User: The target is an HTH lysR-type domain-containing protein from Pseudomonadota.

Target sequence: MKPPKLRLKLTFDSGLTVGPGKADLLQGIAAEGSISAAGRRMKMSYKRAWMLVEEMNAVFEAPLVESSRGGASGGGARLTATGEAVLAHYRRLEAITLEQGASEIAGITQLLKPQAD

Starting nanobody, numbered sequentially: QVQLQESGGGLVQAGDSLRLSCAASGRTSSIIATGWFRQAPGKEREFVAGINKKNGITHYADFVKGRFTISRDNVKNTVYLQMNSLKPEDTAVYYCAALLEFETEGGYETALYWGQGTQVTVSS

The two are predicted to dock like this:
Amino acid sequence: MKPPKLRLKLTFDSGLTVGPGKADLLQGIAAEGSISAAGRRMKMSYKRAWMLVEEMNAVFEAPLVESSRGGASGGGARLTATGEAVLAHYRRLEAITLEQGASEIAGITQLLKPQAD
Amino acid sequence: QVQLQESGGGLVQAGDSLRLSCAASGRTSSIIATGWFRQAPGKEREFVAGINKKNGITHYADFVKGRFTISRDNVKNTVYLQMNSLKPEDTAVYYCAALLEFETEGGYETALYWGQGTQVTVSS
């Protein structure tokens, strides 16, 4: 039996969500330095990645992603301090849930019908 | 609902400049970002540039390489794309897109609305 994947989504009263898609996008931007490259690693279109960045930059008190402009390039992007903080909080929540919730995940797993491995 | 009207396209030679305009009307207060996309024959529509209405932060596709500048005039509800040093590879229909937010019974949702497009043709 493969371990289950944890996909946490925070849903706020406004309807805004912060889940693994947005977190993975922020992490990809930090690693790749561009929205398009982050999207490609996630098999996400640049249109979709741009929409998520613009949503996040509109709904948080400070922007999460800014242009880096790296030299003459028009395509660079990086996380702001707020973007880094949001990503760090989300990843810590994931880690806490996996560590502190392992017995509950195992409990659910044990109630699954047996499958041919 | 929002309506987007592009203008400023045309036929130019390599090295020339053009300025595209995207005028928004209707529910413009719901716009959170405006972007430009382009579609060449036989290709998928691709992102060119975008600007966030709240904070003015801009983003550009890698191929822009500093040649294009997106800007806005909030009084006119108009977003511009200044295109300099045009190349034959920039030939495409350019579309304006507005990202809107809505309150629904399920909470917050977003949707992307498109203009009709304006043709840009760059001859060598």

Expert: All structures and binding effects here are computed, not measured.

User: What does p.Thr58Glu do to the nanobody?

Expert: Predicted affinity is essentially unchanged. In CDR2, Thr58 only grazes the target's Ser67, while Glu58 hydrogen-bonds to it through its own backbone. That bond brings no clear gain, and the starting sequence remains the working design.

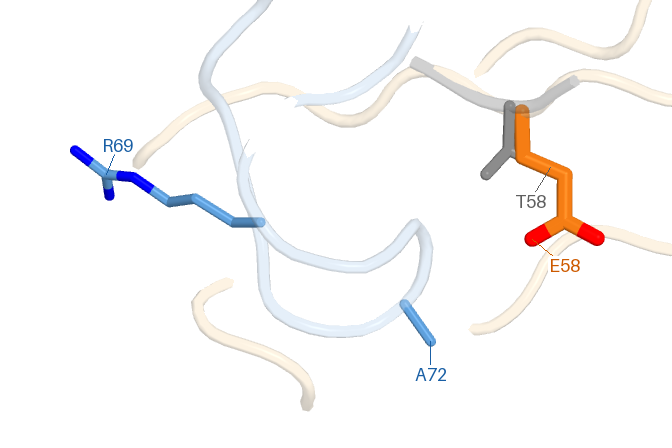
The p.Thr58Glu site with target Arg69 and Ala72, showing the old side chain in gray, the new one in orange and target residues in blue. Dashes in these pictures mark polar contacts in a single prediction; the text goes by what most predictions agree on, which may be fewer bonds.

User: What about p.Ile57Met?

Expert: This design is expected to be a much weaker binder. Ile57, in CDR2, rests against the target's Pro63 and Glu66, and with methionine no reliable complex emerges. Both side chains are hydrophobic, so isoleucine's compact, branched shape may be what matters.

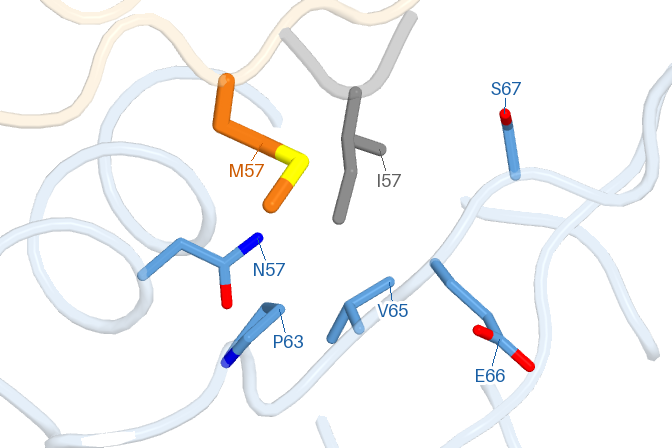
Position 57 in p.Ile57Met, with target Pro63, Glu66 and their neighbors.

User: How does p.Gly35Arg/p.Thr58Asn fare?

Expert: The predicted effect is strongly negative. Gly35 in CDR1 lightly touches the target's Trp50, as Thr58 does its Ser67, but the variant has no dependable placement. Arginine might crowd the tryptophan, though the two substitutions cannot be judged separately.

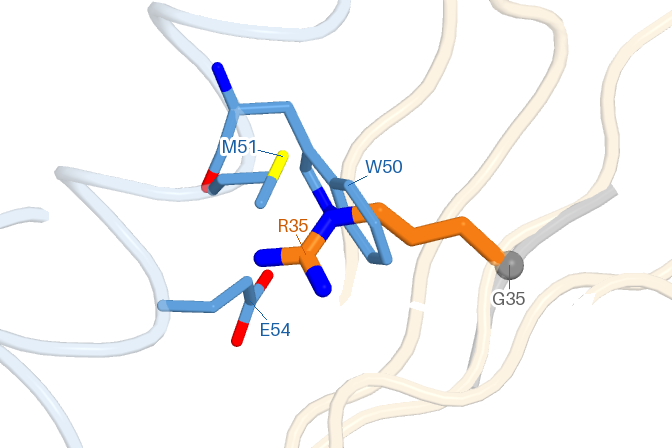
The p.Gly35Arg substitution overlaid on the earlier pose, with target Trp50, Met51 and Glu54.

User: And p.Ile57His?

Expert: It is predicted to bind far more weakly, and its position on the target is uncertain. A flat, polar ring is probably a poor replacement for the branched hydrocarbon lying against the target's Pro63 and Glu66. Ile57 stays.

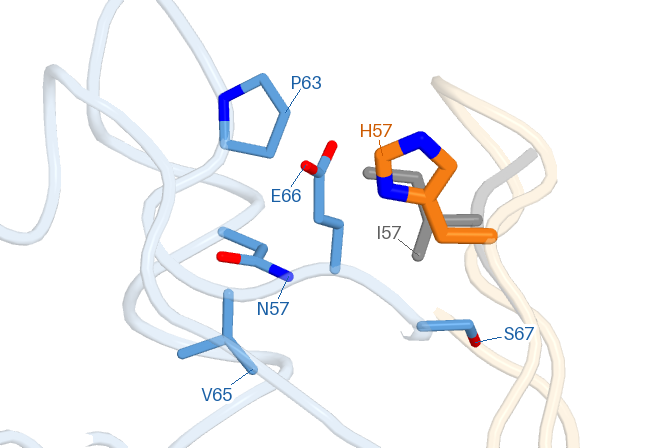
Position 57 in p.Ile57His, with target Asn57, Pro63, Val65, Glu66 and Ser67.

User: What happens with p.Leu112Ala?

Expert: That is expected to reduce affinity sharply. Leu112, in CDR3, lies against the target's Lys47 and Met51, whose long side chains offer nonpolar surface. Alanine's single methyl presumably cannot reach across it, and no convincing complex is predicted.

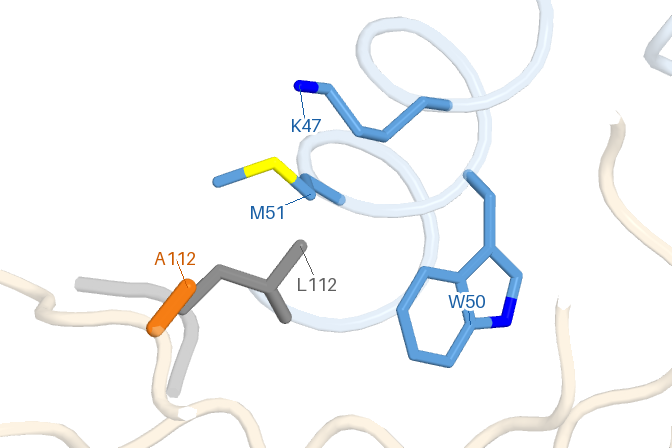
The p.Leu112Ala substitution overlaid on the earlier pose, with target Lys47, Trp50 and Met51.

User: What is the effect of p.Ile57Ser/p.Gly106Asp?

Expert: The pair is expected to make a much weaker binder, with no settled binding mode. Serine removes most of the bulk that meets the target's Pro63 and Glu66, and aspartate adds charge where CDR3 brushes the target's Gly15. The other Ile57 variants suggest serine could be enough, but aspartate may contribute.

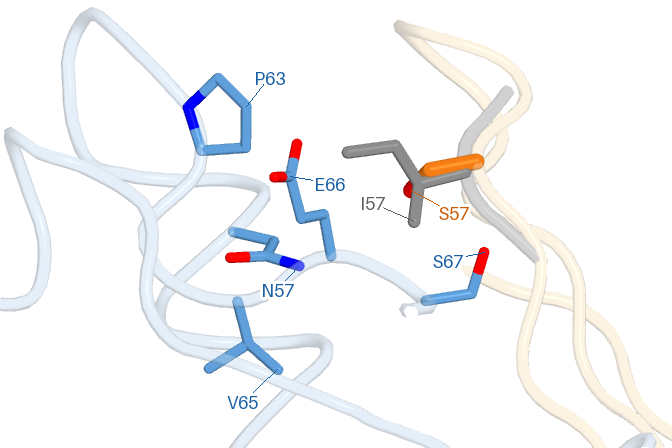
The p.Ile57Ser substitution overlaid on the earlier pose, with target Pro63, Glu66 and their neighbors.

User: How about p.Gly50Asp/p.Lys54Arg?

Expert: Here the predicted effect is heavily negative. In CDR2, Gly50 just reaches the target's Trp50, while Lys54 touches its Ala58 and hydrogen-bonds to the backbone of Ala58 and Phe60. The variant cannot be placed reliably. Arginine retains the positive charge, so aspartate beside the ring looks more disruptive, but neither is isolated.

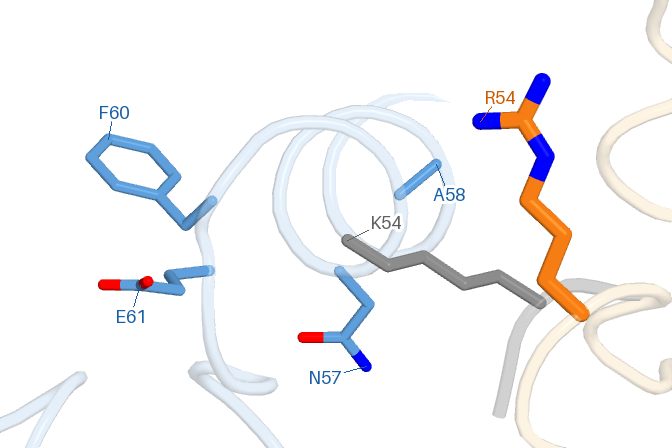
The p.Lys54Arg substitution overlaid on the earlier pose, with target Asn57, Ala58, Phe60 and Glu61.

User: What does p.Gly35Asp give?

Expert: A design predicted to bind much more weakly, with no trustworthy pose. As with arginine earlier, a charged side chain replaces the glycine beside the target's Trp50. Since the two charges are opposite, lack of room or the cost of burying any charge is a plausible cause.

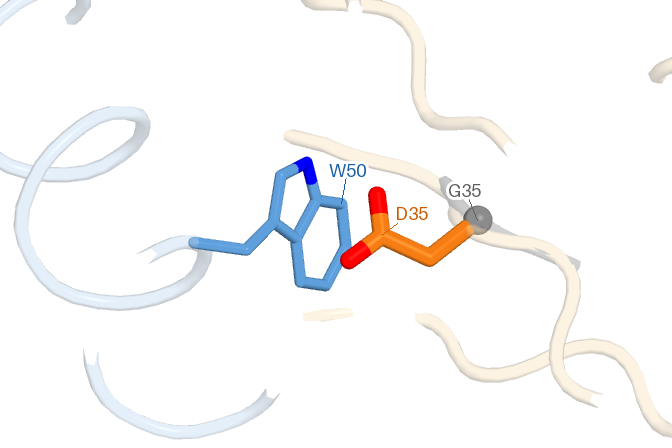
The p.Gly35Asp substitution overlaid on the earlier pose, with target Trp50.

User: And p.Gly106Ala?

Expert: It is expected to leave affinity about the same. Alanine skims the target's Gly15 just as glycine does. In CDR2, Asn52 and Asn55 lose hydrogen bonds to the backbone of target Glu54 and Asn57, respectively, and Lys54 no longer rests on target Ala58, at no evident cost. The working design keeps Gly106.

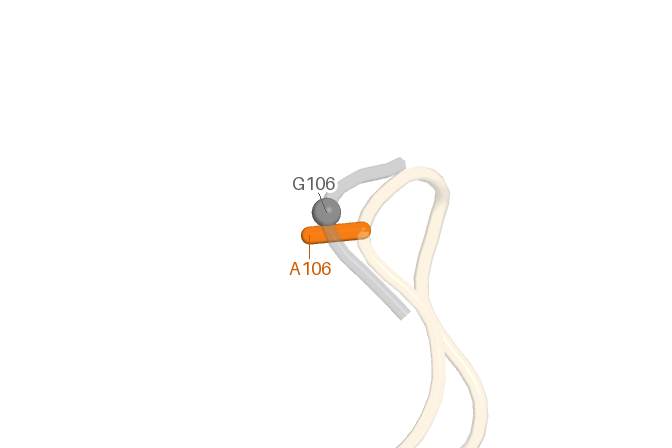
The p.Gly106Ala site, with no target residue close enough to be drawn.

User: What comes of p.Asn52Asp/p.Leu99Asn?

Expert: The pair is expected to reduce affinity greatly, and the complex is unresolved. Asn52 hydrogen-bonds to the side chain and backbone of the target's Glu54, which aspartate could repel. Leu99 in CDR3 covers the target's Met51, a poor partner for polar asparagine. Either change could be responsible.

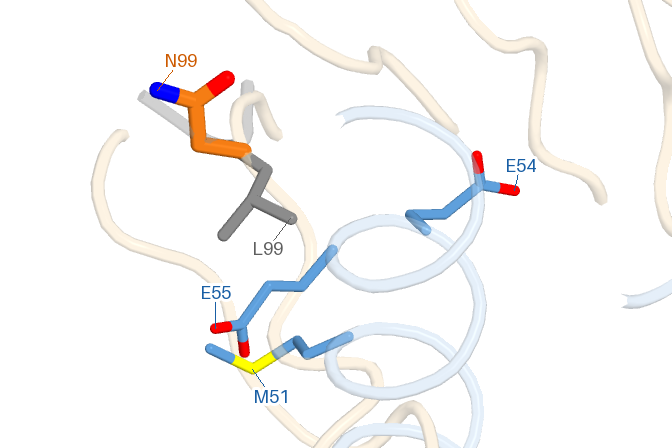
The p.Leu99Asn substitution overlaid on the earlier pose, with target Met51, Glu54 and Glu55.

User: What about p.Gly107Lys?

Expert: The predicted effect is positive, and this becomes the working design. Gly107 in CDR3 grazes the target's Ser14 and Gly15, and lysine grazes only Ser14, so the contacts do not explain the gain.

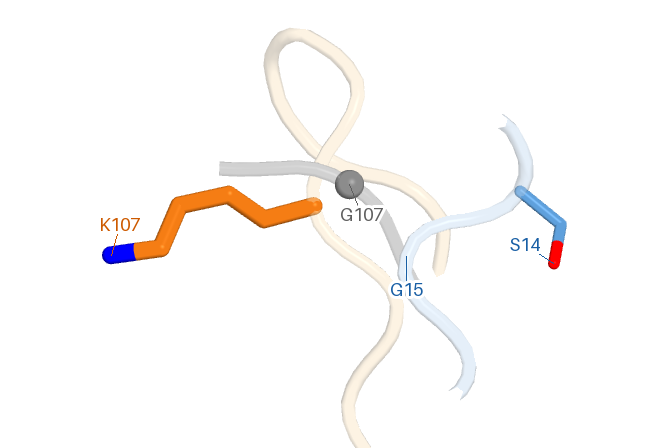
Position 107 in p.Gly107Lys, with target Ser14 and Gly15.

User: How does p.Asn52Ser/p.Leu112His fare?

Expert: It is predicted to bind far more weakly than the working design, with no reliable pose. Serine shortens the side chain that bonds to the target's Glu54, and histidine puts a polar ring against its Lys47 and Met51. The alanine result casts suspicion on losing Leu112, without proving it here.

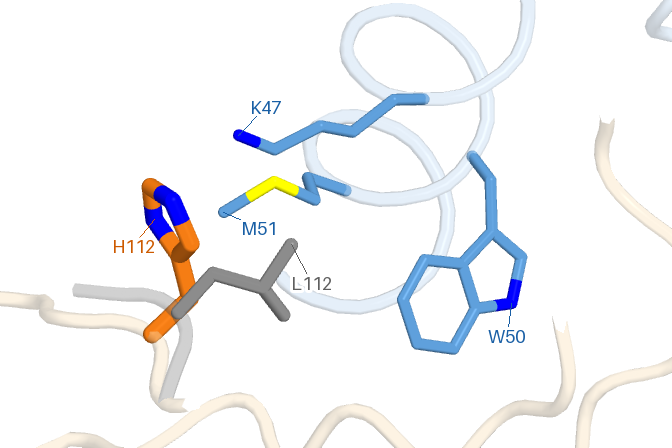
Position 112 in p.Leu112His, with target Lys47, Trp50 and Met51.

User: What does p.Tyr108Ser do?

Expert: It is expected to be a much weaker binder. Tyr108 in CDR3 spans the target's Gly15, Glu55 and Val59, whereas serine reaches only Gly15. The nanobody's Tyr60 also loses contact with target Gly74. Removing the ring probably leaves Glu55 and Val59 poorly covered, so tyrosine is retained.

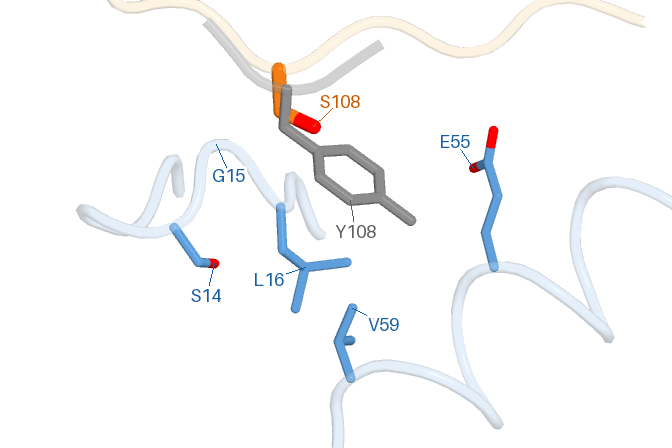
Position 108 in p.Tyr108Ser, with target Ser14, Gly15, Leu16, Glu55 and Val59.

User: And p.Glu101Arg?

Expert: This is expected to enhance affinity, and it joins Lys107 in the working design. Glu101 in CDR3 has no persistent contact with the target. Arginine forms a salt bridge with the target's Glu55, hydrogen-bonds to its Ser14 backbone and lies against its Val59. A long, positive side chain seems well suited to this partly acidic, partly nonpolar patch. The nanobody's Tyr108 gives up Glu55 and Val59 and now touches Ser14.

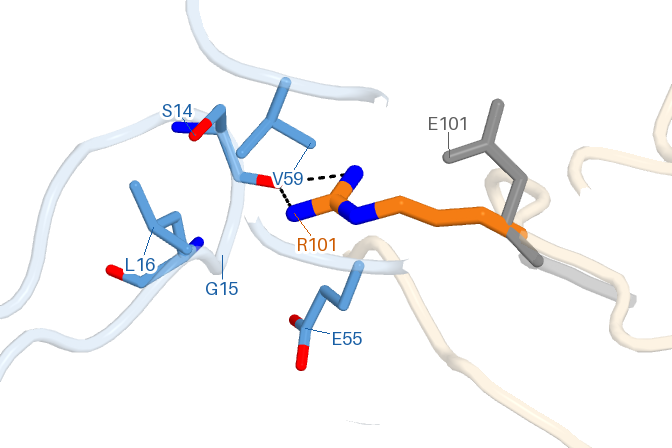
Position 101 in p.Glu101Arg, with target Ser14, Gly15, Leu16, Glu55 and Val59.

User: What happens with p.Leu112Gln?

Expert: The predicted effect is strongly negative. Glutamine keeps leucine's contact with the target's Met51 but loses the one with its Lys47. Together with the alanine and histidine variants, this suggests that the position needs both reach and hydrophobicity.

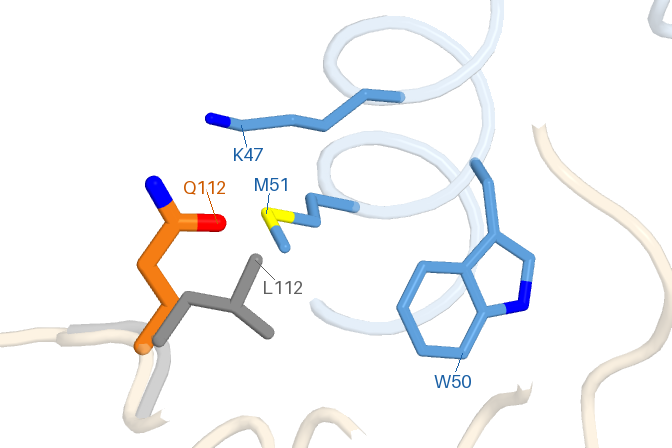
Position 112 in p.Leu112Gln, with target Lys47, Trp50 and Met51.

User: How about p.Ala33Met?

Expert: That is expected to reduce affinity severely. Ala33 in CDR1 nestles against the target's Trp50 and Glu54, and methionine yields no dependable complex. The space probably fits a methyl group but not a long side chain.

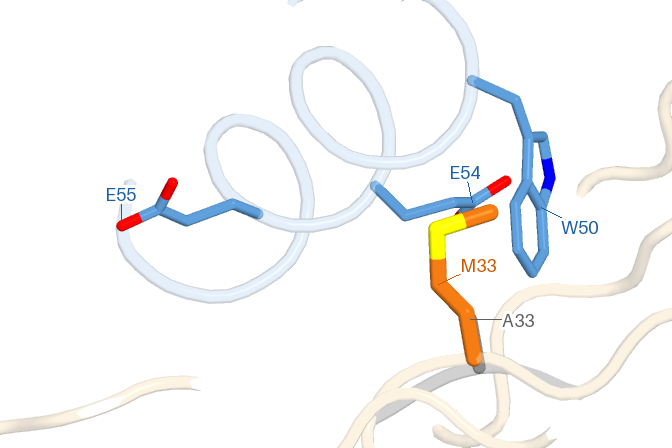
The p.Ala33Met substitution overlaid on the earlier pose, with target Trp50, Glu54 and Glu55.

User: What is the effect of p.Asn52Ser/p.Tyr108Ser?

Expert: The design is predicted to bind more tightly, and both substitutions are carried forward. Ser52 preserves the hydrogen bond to the target's Glu54. Ser108 drops tyrosine's contact with target Ser14, but stays against Gly15 and hydrogen-bonds to its backbone. The nanobody's Lys54 gains bonds to the backbone of target Phe60 and Glu61, and its Leu99 now touches target Glu54.

Neither serine can take the credit alone, and each appears in an earlier design predicted to be much weaker. Now, however, Ser52 comes with Leu112 intact, and Arg101 has taken over the patch Tyr108 once covered, which may make the ring dispensable.

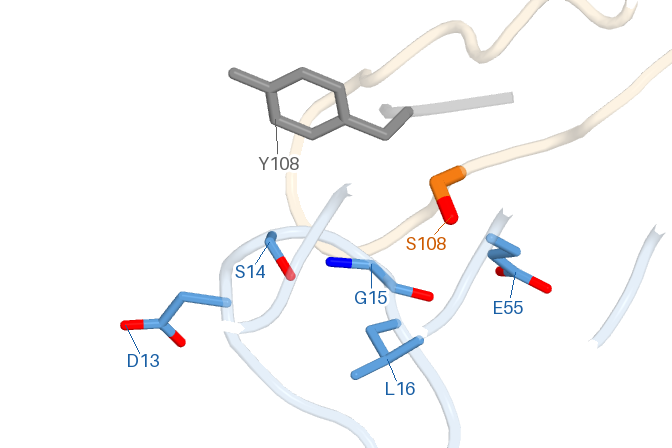
Position 108 in p.Tyr108Ser, with target Asp13, Ser14, Gly15, Leu16 and Glu55.

User: What does p.Thr110Tyr give?

Expert: It is expected to be a far weaker binder, so Thr110 stays in CDR3. Both residues touch the target's Glu55, and the nanobody's Ser108 gains a backbone hydrogen bond with target Ser14. But Arg101 loses its bond to Ser14, Lys54 loses its bond to target Glu61, and Leu99 parts from target Glu54. The bulky ring may be pushing the loops out of position.

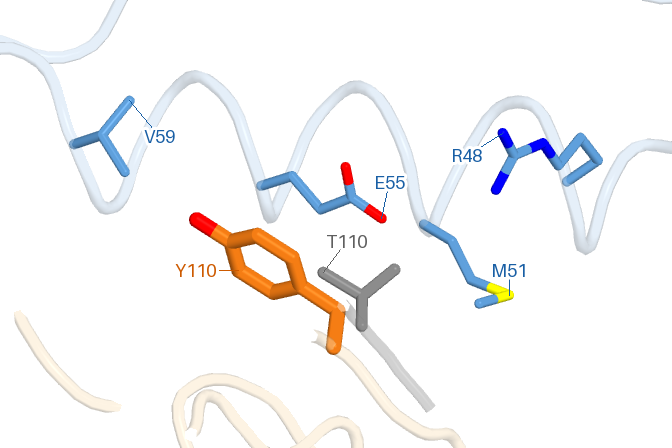
Position 110 in p.Thr110Tyr, with target Arg48, Met51, Glu55 and Val59.

User: Which design is best overall?

Expert: It is p.Asn52Ser/p.Glu101Arg/p.Gly107Lys/p.Tyr108Ser, predicted to bind far more tightly than the starting nanobody, with a confidently modelled interface.

Final sequence: QVQLQESGGGLVQAGDSLRLSCAASGRTSSIIATGWFRQAPGKEREFVAGISKKNGITHYADFVKGRFTISRDNVKNTVYLQMNSLKPEDTAVYYCAALLRFETEGKSETALYWGQGTQVTVSS

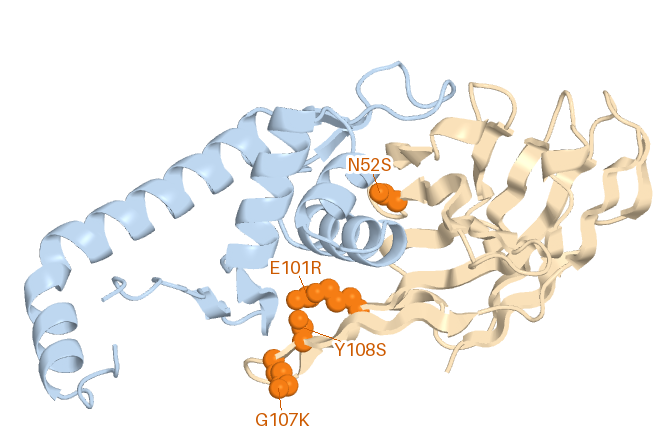
The final complex, with the target in pale blue, the nanobody in pale orange and the side chains that differ from the start as orange spheres.

User: What does this target want from a binder?

Expert: The predictions favor nonpolar cover for the helix bearing the target's Lys47, Trp50 and Met51. The nanobody supplies it through Leu99, Leu112 and the framework aromatics Phe37, Phe47 and Trp114, although those aromatics are never varied. Beside Trp50, small residues are preferred at nanobody positions 33 and 35, and perhaps 50. Branched, hydrophobic Ile57 suits the target's Pro63 and Glu66.

Around this core, the predictions favor hydrogen-bond donors: Ser52 for the target's Glu54, Lys54 for its Phe60 and Glu61 backbone, and Arg101 for its Ser14 backbone. Arg101 also covers target Val59, though its salt bridge with Glu55 is not seen in the final model. Serine at 108 is favored only in the design that also carries Arg101 and Ser52, and Lys107 helps for reasons the contacts leave open.

The changes predicted to be worth avoiding are replacing Ile57, making position 112 small or polar, putting charge at 35, adding bulk at 33 or 110, and removing Tyr108 while nothing else covers the target's Val59.